# Antibody variants against Group-specific protein

The target is Group-specific protein, or possibly one domain of it. Its site consists of helical surfaces and an adjoining C-terminal loop.

Target sequence: MYSTLQYFFKAYCTLSVHEEEIAEAMKEFLEQEEQENIQNLQEELLHICEDEAWEEGCVLAAKYGNRIWSLEETKNHLEIFMQLLHTKKA

Starting antibody Fv: VH: QVQLVQSGAEVKKPGASVKVSCKGSGYDISAKMIHWVRQAPGQRLEWIGEILPLLNEPKYNQKFKGRVTLTVDISASTAYMELSSLRSEDTAVYYCARNGYIVILDIWGQGTLVTVSS VL: DVVMTQSPLSLPVTPGEPASISCRSSQSLLYVRGYYLLNWYLQKPGQSPQLLIYGASKRFSGVPDRFSGSGSGTDFTLKISRVEAEDVGVYYCMQGVQSPLTFGQGTKVEIK

This is the structural model for those sequences.
Amino acid sequence: MYSTLQYFFKAYCTLSVHEEEIAEAMKEFLEQEEQENIQNLQEELLHICEDEAWEEGCVLAAKYGNRIWSLEETKNHLEIFMQLLHTKKA
Amino acid sequence: QVQLVQSGAEVKKPGASVKVSCKGSGYDISAKMIHWVRQAPGQRLEWIGEILPLLNEPKYNQKFKGRVTLTVDISASTAYMELSSLRSEDTAVYYCARNGYIVILDIWGQGTLVTVSS
Amino acid sequence: DVVMTQSPLSLPVTPGEPASISCRSSQSLLYVRGYYLLNWYLQKPGQSPQLLIYGASKRFSGVPDRFSGSGSGTDFTLKISRVEAEDVGVYYCMQGVQSPLTFGQGTKVEIK
């Protein structure tokens, strides 16, 4: 279950957010959210990669983020998220 | 095959600038962080900074802030590091390295020797 | 900055014998539950660093299984079960949890 990624899509990826702005939405998440939520998202993205659960990412983007991503688009977006999150403090 | 290939060795005088290039091949560079790390003779590896190409937003080790500039030309698949106001203690091998998805600094360039001498 | 301390700094070994290198950090390297952002690199003479171990214990692609990593929190170990001549060089640990990224002093492994 990827409840923090679900929350990110729901709260930060509204209909007014264009595809080229999604990385900026993740930066806003990093600026606005408590460290516990940031860490929870990091765990979820790590688990998606380890389990190769990329299709779940597609489902979450569609259901909560109002966007239809191909599998390839999903991997690319989630990779950008991981890059932006890699500087999380312990 | 994922590769990072750097520009050749440079000899500079104090006060000059140097710009080192790092060309990525075998992967899409736009979504993966590029880092710069240096190693002075007999010293440990020292992180200079990073840039995520798609966002073109560098972050710097505070030690180098004001003297280093990181840029990327995505169409050329090439990252650049420029270090200004060179001093003799900047003599080092300069490396670029990228992140993988989770693995930080997984693939490294071959290094570029920068020698600063009068 | 997170301080990374390796020991020993020099490690002469006989081929076929085991080797062990310690790395200690000044603060926890926990990234997320079950994952420490601690990497081990080998820099062979005249070469750039190459990744051996990531996540404290995971072998990078193409790395022989004689290399293993372990540890948690602030204490980490790299082991070579049987040292080969091609394993000579300087080994570095690196933490990735906090900017600036920082490296240990290096451990020079050489054949005696």

The helices present hydrophobic Leu46 and Met82 among polar Gln42, Glu43, Glu79 and Gln83, and the loop carries His86 and Lys88. Antibody residues are marked HC (heavy chain) or LC (light chain) and numbered sequentially along each chain; unmarked residues are the target's. Nothing here is assayed: all structures and binding effects are a model's predictions.

## Round 1: HC K59Q, HC Y101F

Problem: HC Lys59 grazes Thr87, and HC Tyr101 lies against Cys49, Trp54 and Glu79. What do glutamine and phenylalanine change?

Solution: Predicted affinity is essentially unchanged, and the start remains the running best. HC Gln59 makes no steady contact, while HC Phe101 keeps the ring's neighbors and adds Leu78 and Met82. The hydroxyl seems dispensable.

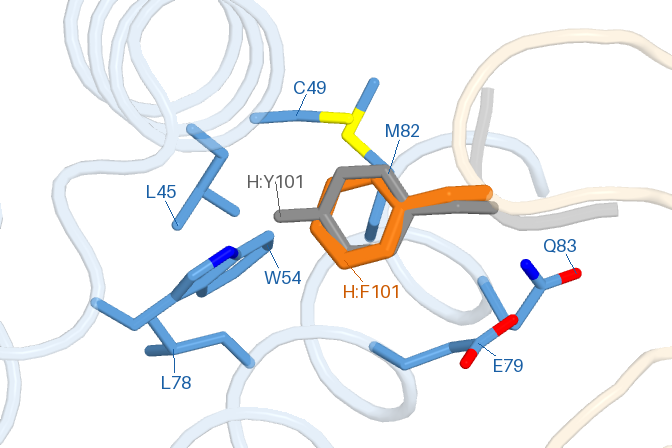
HC Y101F near Cys49, Trp54 and Met82, with the old side chain gray, the new orange and target residues blue. Here and below, any dashes link polar atoms that lie close in one sampled model; only those that persist from model to model count as bonds in the text.

## Round 2: LC Y31N, LC R33S

Problem: In CDR-L1, LC Tyr31 contacts Gln42 and His86, and LC Arg33 makes a backbone hydrogen bond to Glu43. How do smaller polar residues fare?

Solution: Predicted affinity increases, making this the running best. The pose shifts, LC Ser33 hydrogen-bonds to Gln42, and LC Asn31 only brushes Gln35 and His86. A new salt bridge from HC Asp28 to Lys75 may help offset lost CDR-H1 packing.

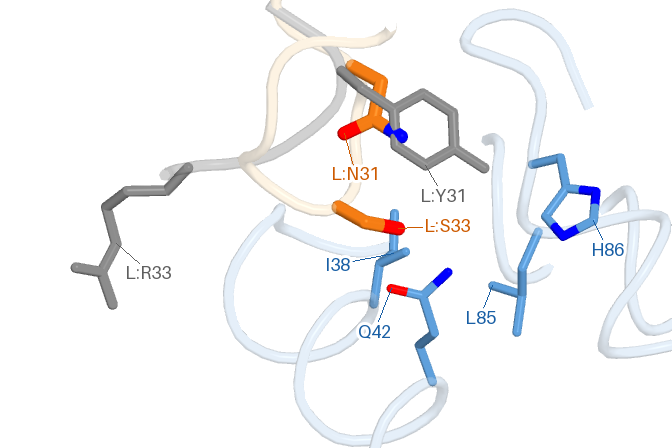
LC Y31N and R33S near Gln42 and His86, with the old binder overlaid on the new pose.

## Round 3: HC G100K, LC N31Y

Problem: HC Gly100 makes a backbone hydrogen bond to Gln83, and LC Asn31 skims Gln35 and His86. What if lysine enters and tyrosine returns?

Solution: The calculation favors the pair, and both carry forward. In a shifted pose, LC Tyr31 regains Gln42 and His86, while HC Lys100 hardly reaches Glu79. Restored aromatic packing plausibly helps, though neither mutation is tested alone.

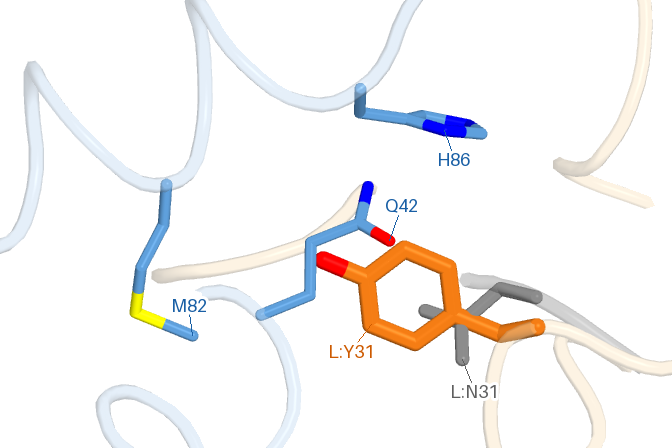
LC N31Y near Gln42, Met82 and His86, with the old binder overlaid on the new pose.

## Round 4: HC L55F, LC Y31L, LC S99M

Problem: HC Leu55 meets Ala23 and Leu84, and LC Tyr31 meets Gln42 and His86. LC Ser99 touches Lys88 and bonds to the Lys89 backbone. What do these hydrophobic replacements do?

Solution: They bring a large predicted loss and are dropped. The model cannot place the antibody reliably, so contacts offer no explanation.

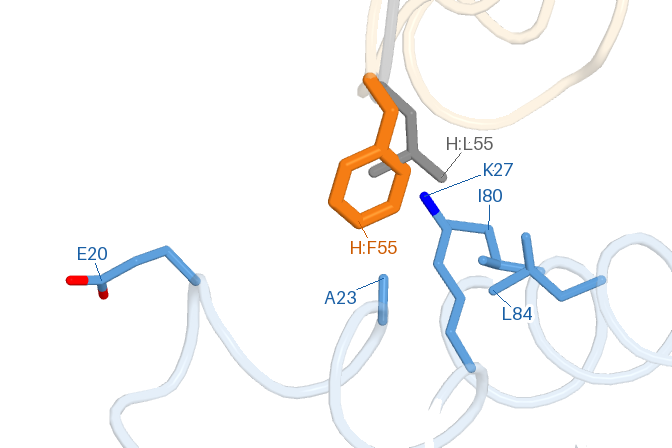
HC L55F near Ala23 and Leu84, overlaid on the earlier design's pose.

## Round 5: HC N99K, LC V32I

Problem: HC Asn99 lightly touches Glu79 and Gln83, and LC Val32 rests against Gln42 and Glu43. What follows from enlarging both?

Solution: Predicted affinity decreases sharply, so the running best stands. HC Lys99 hydrogen-bonds to His86 and LC Ile32 adds Leu46, but HC Tyr101 loses Trp54 and Glu79. The long lysine may displace CDR-H3.

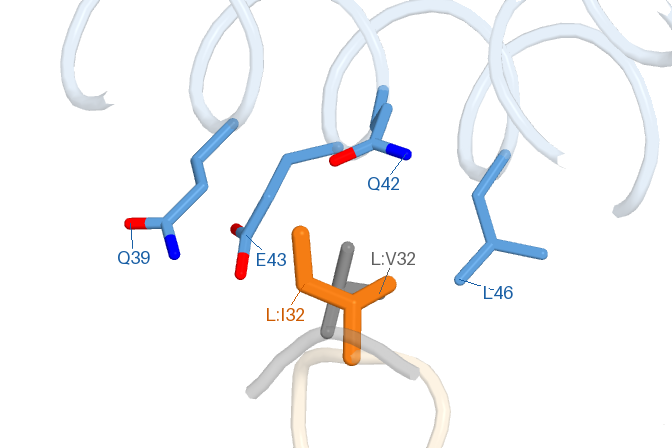
LC V32I near Gln42, Glu43 and Leu46.

## Round 6: HC M33N, LC Y31S, LC L37N

Problem: HC Met33 lies against Gln83, LC Tyr31 against Gln42 and His86, and LC Leu37 against His86. How do small polar replacements compare?

Solution: They are strongly disfavored by the calculation and discarded. No dependable pose emerges, so lost packing around His86 is only a guess.

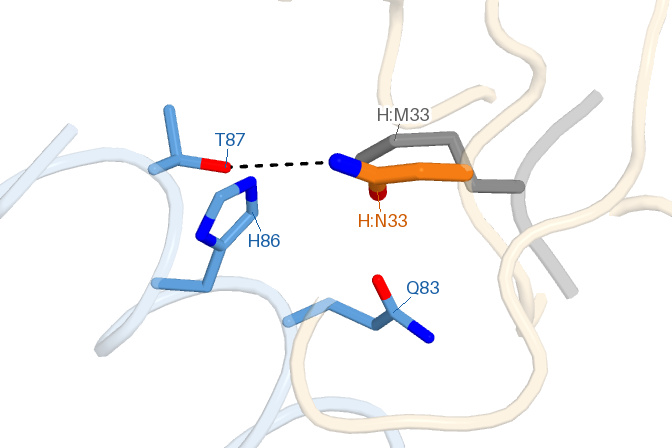
HC M33N near Gln83, His86 and Thr87.

## Round 7: LC V32N, LC Y35N

Problem: LC Val32 contacts Gln42 and Glu43, while LC Tyr35 covers Leu46. What happens with asparagine at both?

Solution: The pair is predicted to destabilize the complex greatly and is not kept. LC Asn32 retains only Glu43, and LC Asn35 still meets Leu46. A small amide probably shields that leucine less well than an aromatic ring.

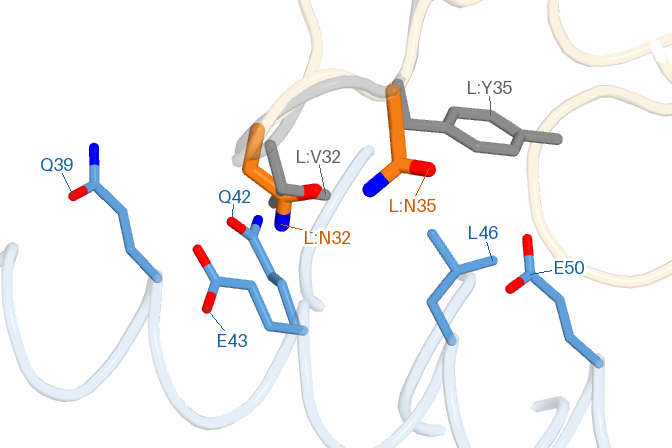
LC V32N and Y35N near Gln42, Glu43 and Leu46.

## Round 8: HC I102L, LC S99G

Problem: HC Ile102 sits against Met82 and His86, and LC Ser99 engages Lys88 and the Lys89 backbone. Do leucine and glycine alter the outcome?

Solution: The calculation is about neutral, and the running best stays. HC Leu102 keeps the same partners, suggesting either branching pattern fits. LC Gly99 loses Lys88 but keeps the backbone bond, which needs no side chain.

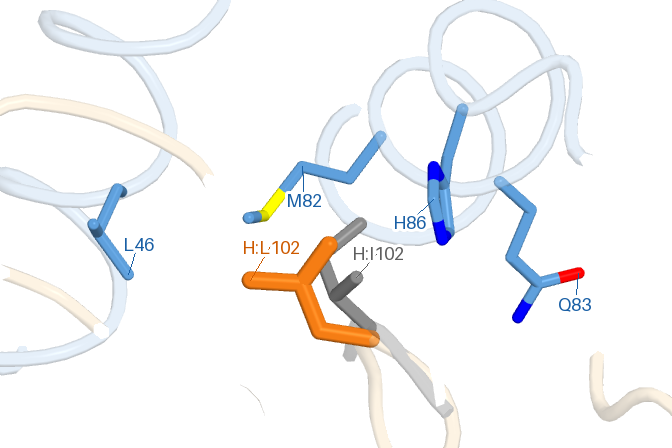
HC I102L near Met82 and His86.

## Round 9: HC L55V, LC Y31R

Problem: HC Leu55 contacts Ala23 and Leu84, and LC Tyr31 spans Gln42 and His86. How do valine and arginine fare?

Solution: A large predicted loss rules out the pair. HC Val55 merely grazes Lys27 and Leu84, and LC Arg31 skims Gln42, Leu85 and His86. Flexible, charged arginine may substitute poorly for the ring, although packing thins at both positions.

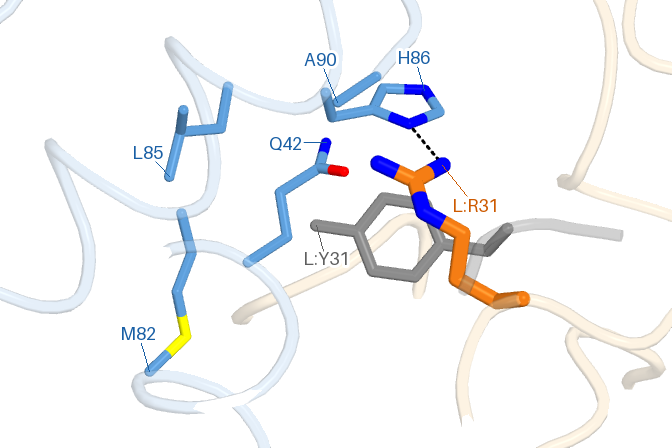
LC Y31R near Gln42, Leu85 and His86.

## Round 10: LC G96D, LC Q98D

Problem: In CDR-L3, LC Gly96 makes a backbone hydrogen bond to His86, and LC Gln98 touches Lys89. What do aspartates do here?

Solution: Predicted affinity holds about level, and neither is kept. LC Asp96 forms a salt bridge with Lys88, and LC Asp98 bonds to the Lys89 backbone. The cost of stripping water from the charges, or HC Tyr101 losing Trp54, may cancel the benefit.

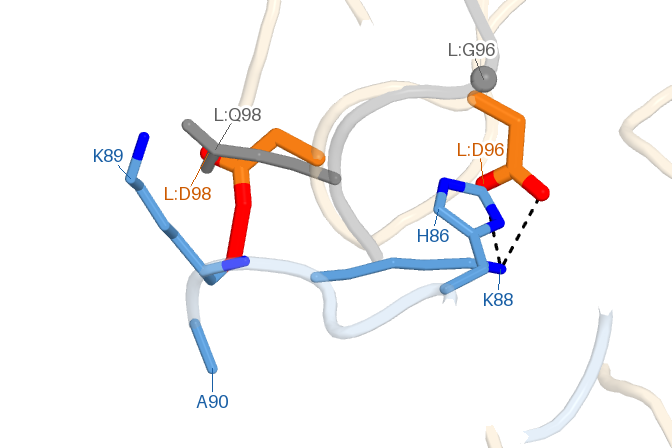
LC G96D and Q98D near His86, Lys88 and Lys89.

## Round 11: HC Y101K, LC S99E

Problem: HC Tyr101 contacts Cys49, Trp54, Glu79 and Met82, while LC Ser99 engages Lys88 and Lys89. What if both become charged?

Solution: The calculation strongly disfavors this, leaving the running best in place. HC Lys101 keeps only Cys49, and LC Glu99 loses the backbone bond and just brushes Thr87. Neither forms a salt bridge, so the lost contacts probably go uncompensated.

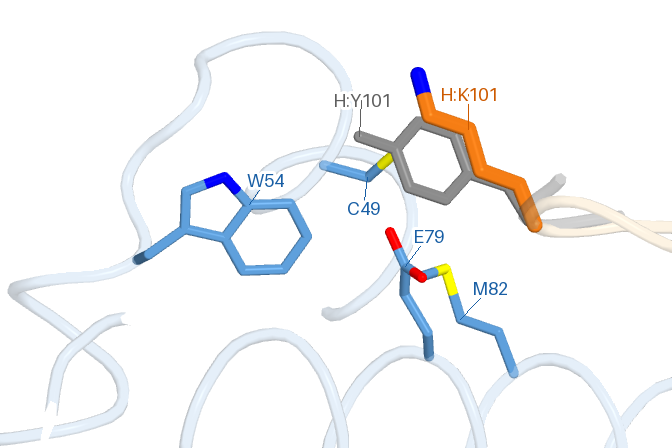
HC Y101K near Cys49, Trp54, Glu79 and Met82.

## Round 12: HC L55V, HC Y101D, HC V103E

Problem: HC Leu55 meets Ala23 and Leu84; HC Tyr101 meets Cys49, Trp54, Glu79 and Met82; HC Val103 grazes His86 and Lys88. What do valine and two acids change?

Solution: They give a predicted gain, and this becomes the running best. HC Glu103 lies against His86 and forms a salt bridge with Lys88. That may outweigh the faint contacts of HC Val55 and the like charge of Glu79 beside HC Asp101, which still touches Met82. No mutation's share is isolated.

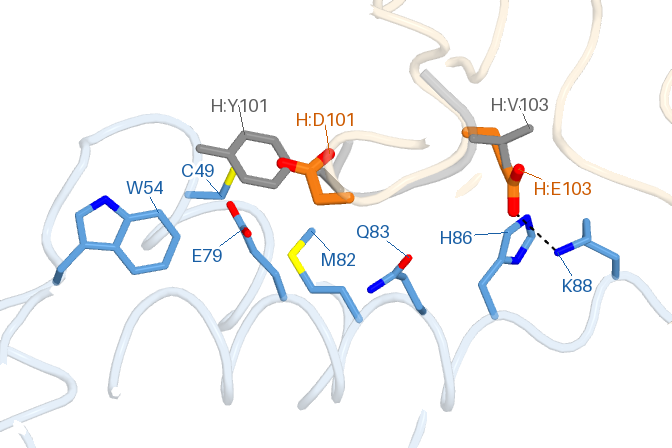
HC Y101D and V103E near Glu79, Met82, His86 and Lys88.

## Round 13: HC L52Y, LC V32L

Problem: HC Leu52 rests on Gln83 and Leu84, and LC Val32 on Glu43. What is the effect of added bulk?

Solution: Predicted affinity decreases, and both are dropped. LC Leu32 adds Gln42, while HC Tyr52 switches to Ala23 and Ile80. HC Ala31 loses Ile80 and its bond to Gln83, suggesting that the ring crowds CDR-H1.

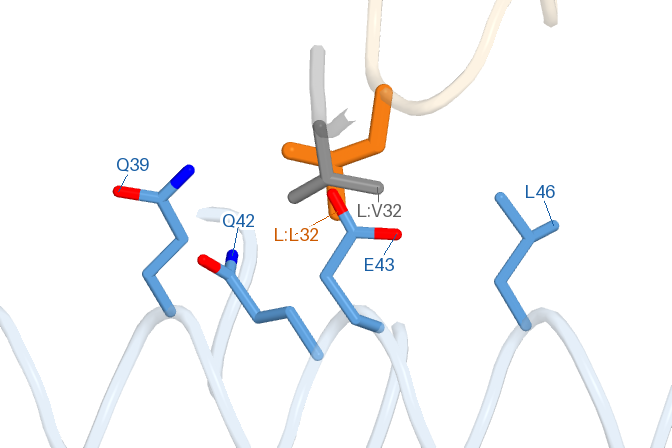
LC V32L near Gln42 and Glu43.

## Round 14: LC Y31T, LC L37S, LC V97T

Problem: LC Tyr31 contacts Gln42, Leu46 and His86; LC Leu37 contacts His86; LC Val97 skims His86 and Lys88. How do small hydroxyl-bearing residues compare?

Solution: The predicted loss is large, and the running best stands. The pose is too uncertain to read, though round 6 also shrinks LC Tyr31 and LC Leu37, hinting that His86 needs their cover.

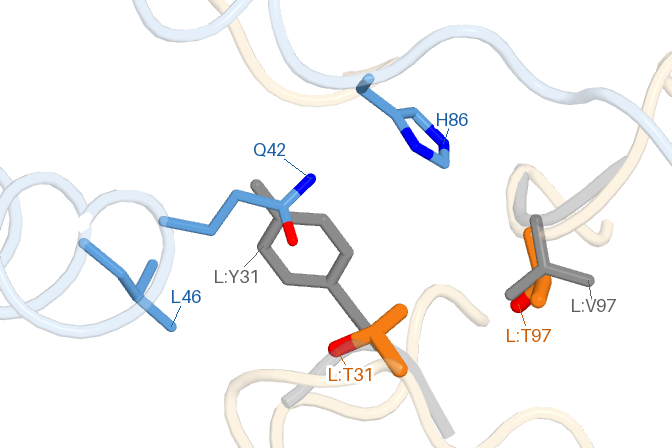
LC Y31T and V97T near Gln42, Leu46 and His86, overlaid on the earlier design's pose.

## Round 15: LC S33H, LC S99Q, LC L101W

Problem: LC Ser33 hydrogen-bonds to Glu43, LC Ser99 shares a backbone bond with Lys88, and LC Leu101 lies against that lysine. What do larger residues do?

Solution: They are predicted to destabilize the complex severely and are rejected. LC His33 only grazes Glu43, as LC Gln99 does Thr87 and Ala90, and LC Trp101 does His86. Lys88 loses its salt bridges to HC Glu50 and HC Glu103, perhaps because bulk pushes the target loop away.

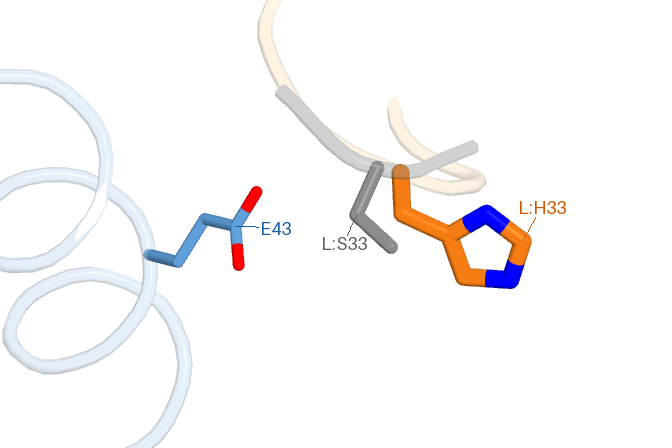
LC S33H beside Glu43.

## The overall best design

Final sequence: VH: QVQLVQSGAEVKKPGASVKVSCKGSGYDISAKMIHWVRQAPGQRLEWIGEILPLVNEPKYNQKFKGRVTLTVDISASTAYMELSSLRSEDTAVYYCARNKDIEILDIWGQGTLVTVSS VL: DVVMTQSPLSLPVTPGEPASISCRSSQSLLYVSGYYLLNWYLQKPGQSPQLLIYGASKRFSGVPDRFSGSGSGTDFTLKISRVEAEDVGVYYCMQGVQSPLTFGQGTKVEIK

The round 12 design carries HC L55V, G100K, Y101D and V103E with LC R33S. It shows a large predicted gain over the start and a confidently modelled interface.

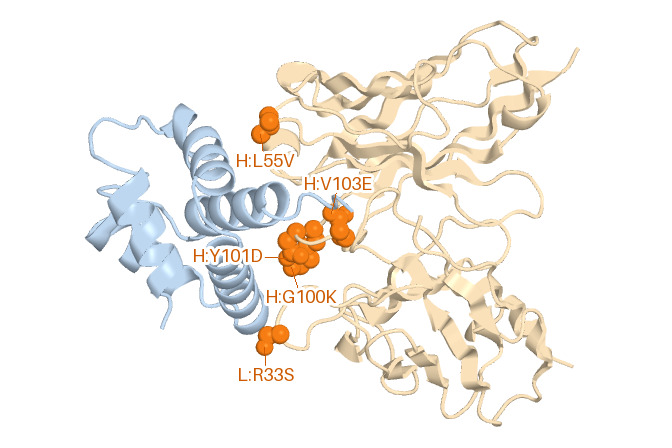
The final complex, target pale blue and binder pale orange, with side chains that differ from the start as orange spheres.

## What this target wants

Because mutations come in groups, preferences at single positions are inferences. Around His86 and Met82, the predictions favor aromatic and aliphatic cover: LC Tyr31, LC Leu37, and isoleucine or leucine at HC 102. Every replacement of LC Tyr31 accompanies a large predicted loss, except asparagine paired with LC R33S.

At Lys88 they favor the acids HC Glu50 and HC Glu103, with a small residue at LC 99 bonding to the loop's backbone. Along Glu43 and Leu46 they favor LC Val32, a hydrogen-bonding LC Ser33 and an aromatic LC Tyr35. HC Met33 and HC Leu52 supply nonpolar packing at Gln83. HC 101 accepts tyrosine, phenylalanine or, in the round 12 combination, aspartate.

The predictions disfavor combinations that put small polar residues in place of the cover over Leu46, strip both LC Tyr31 and LC Leu37 from His86, add bulk at HC 52, LC 99 or LC 101, or place lysine at HC 99 or HC 101. An opposite charge nearby does not by itself secure a predicted gain.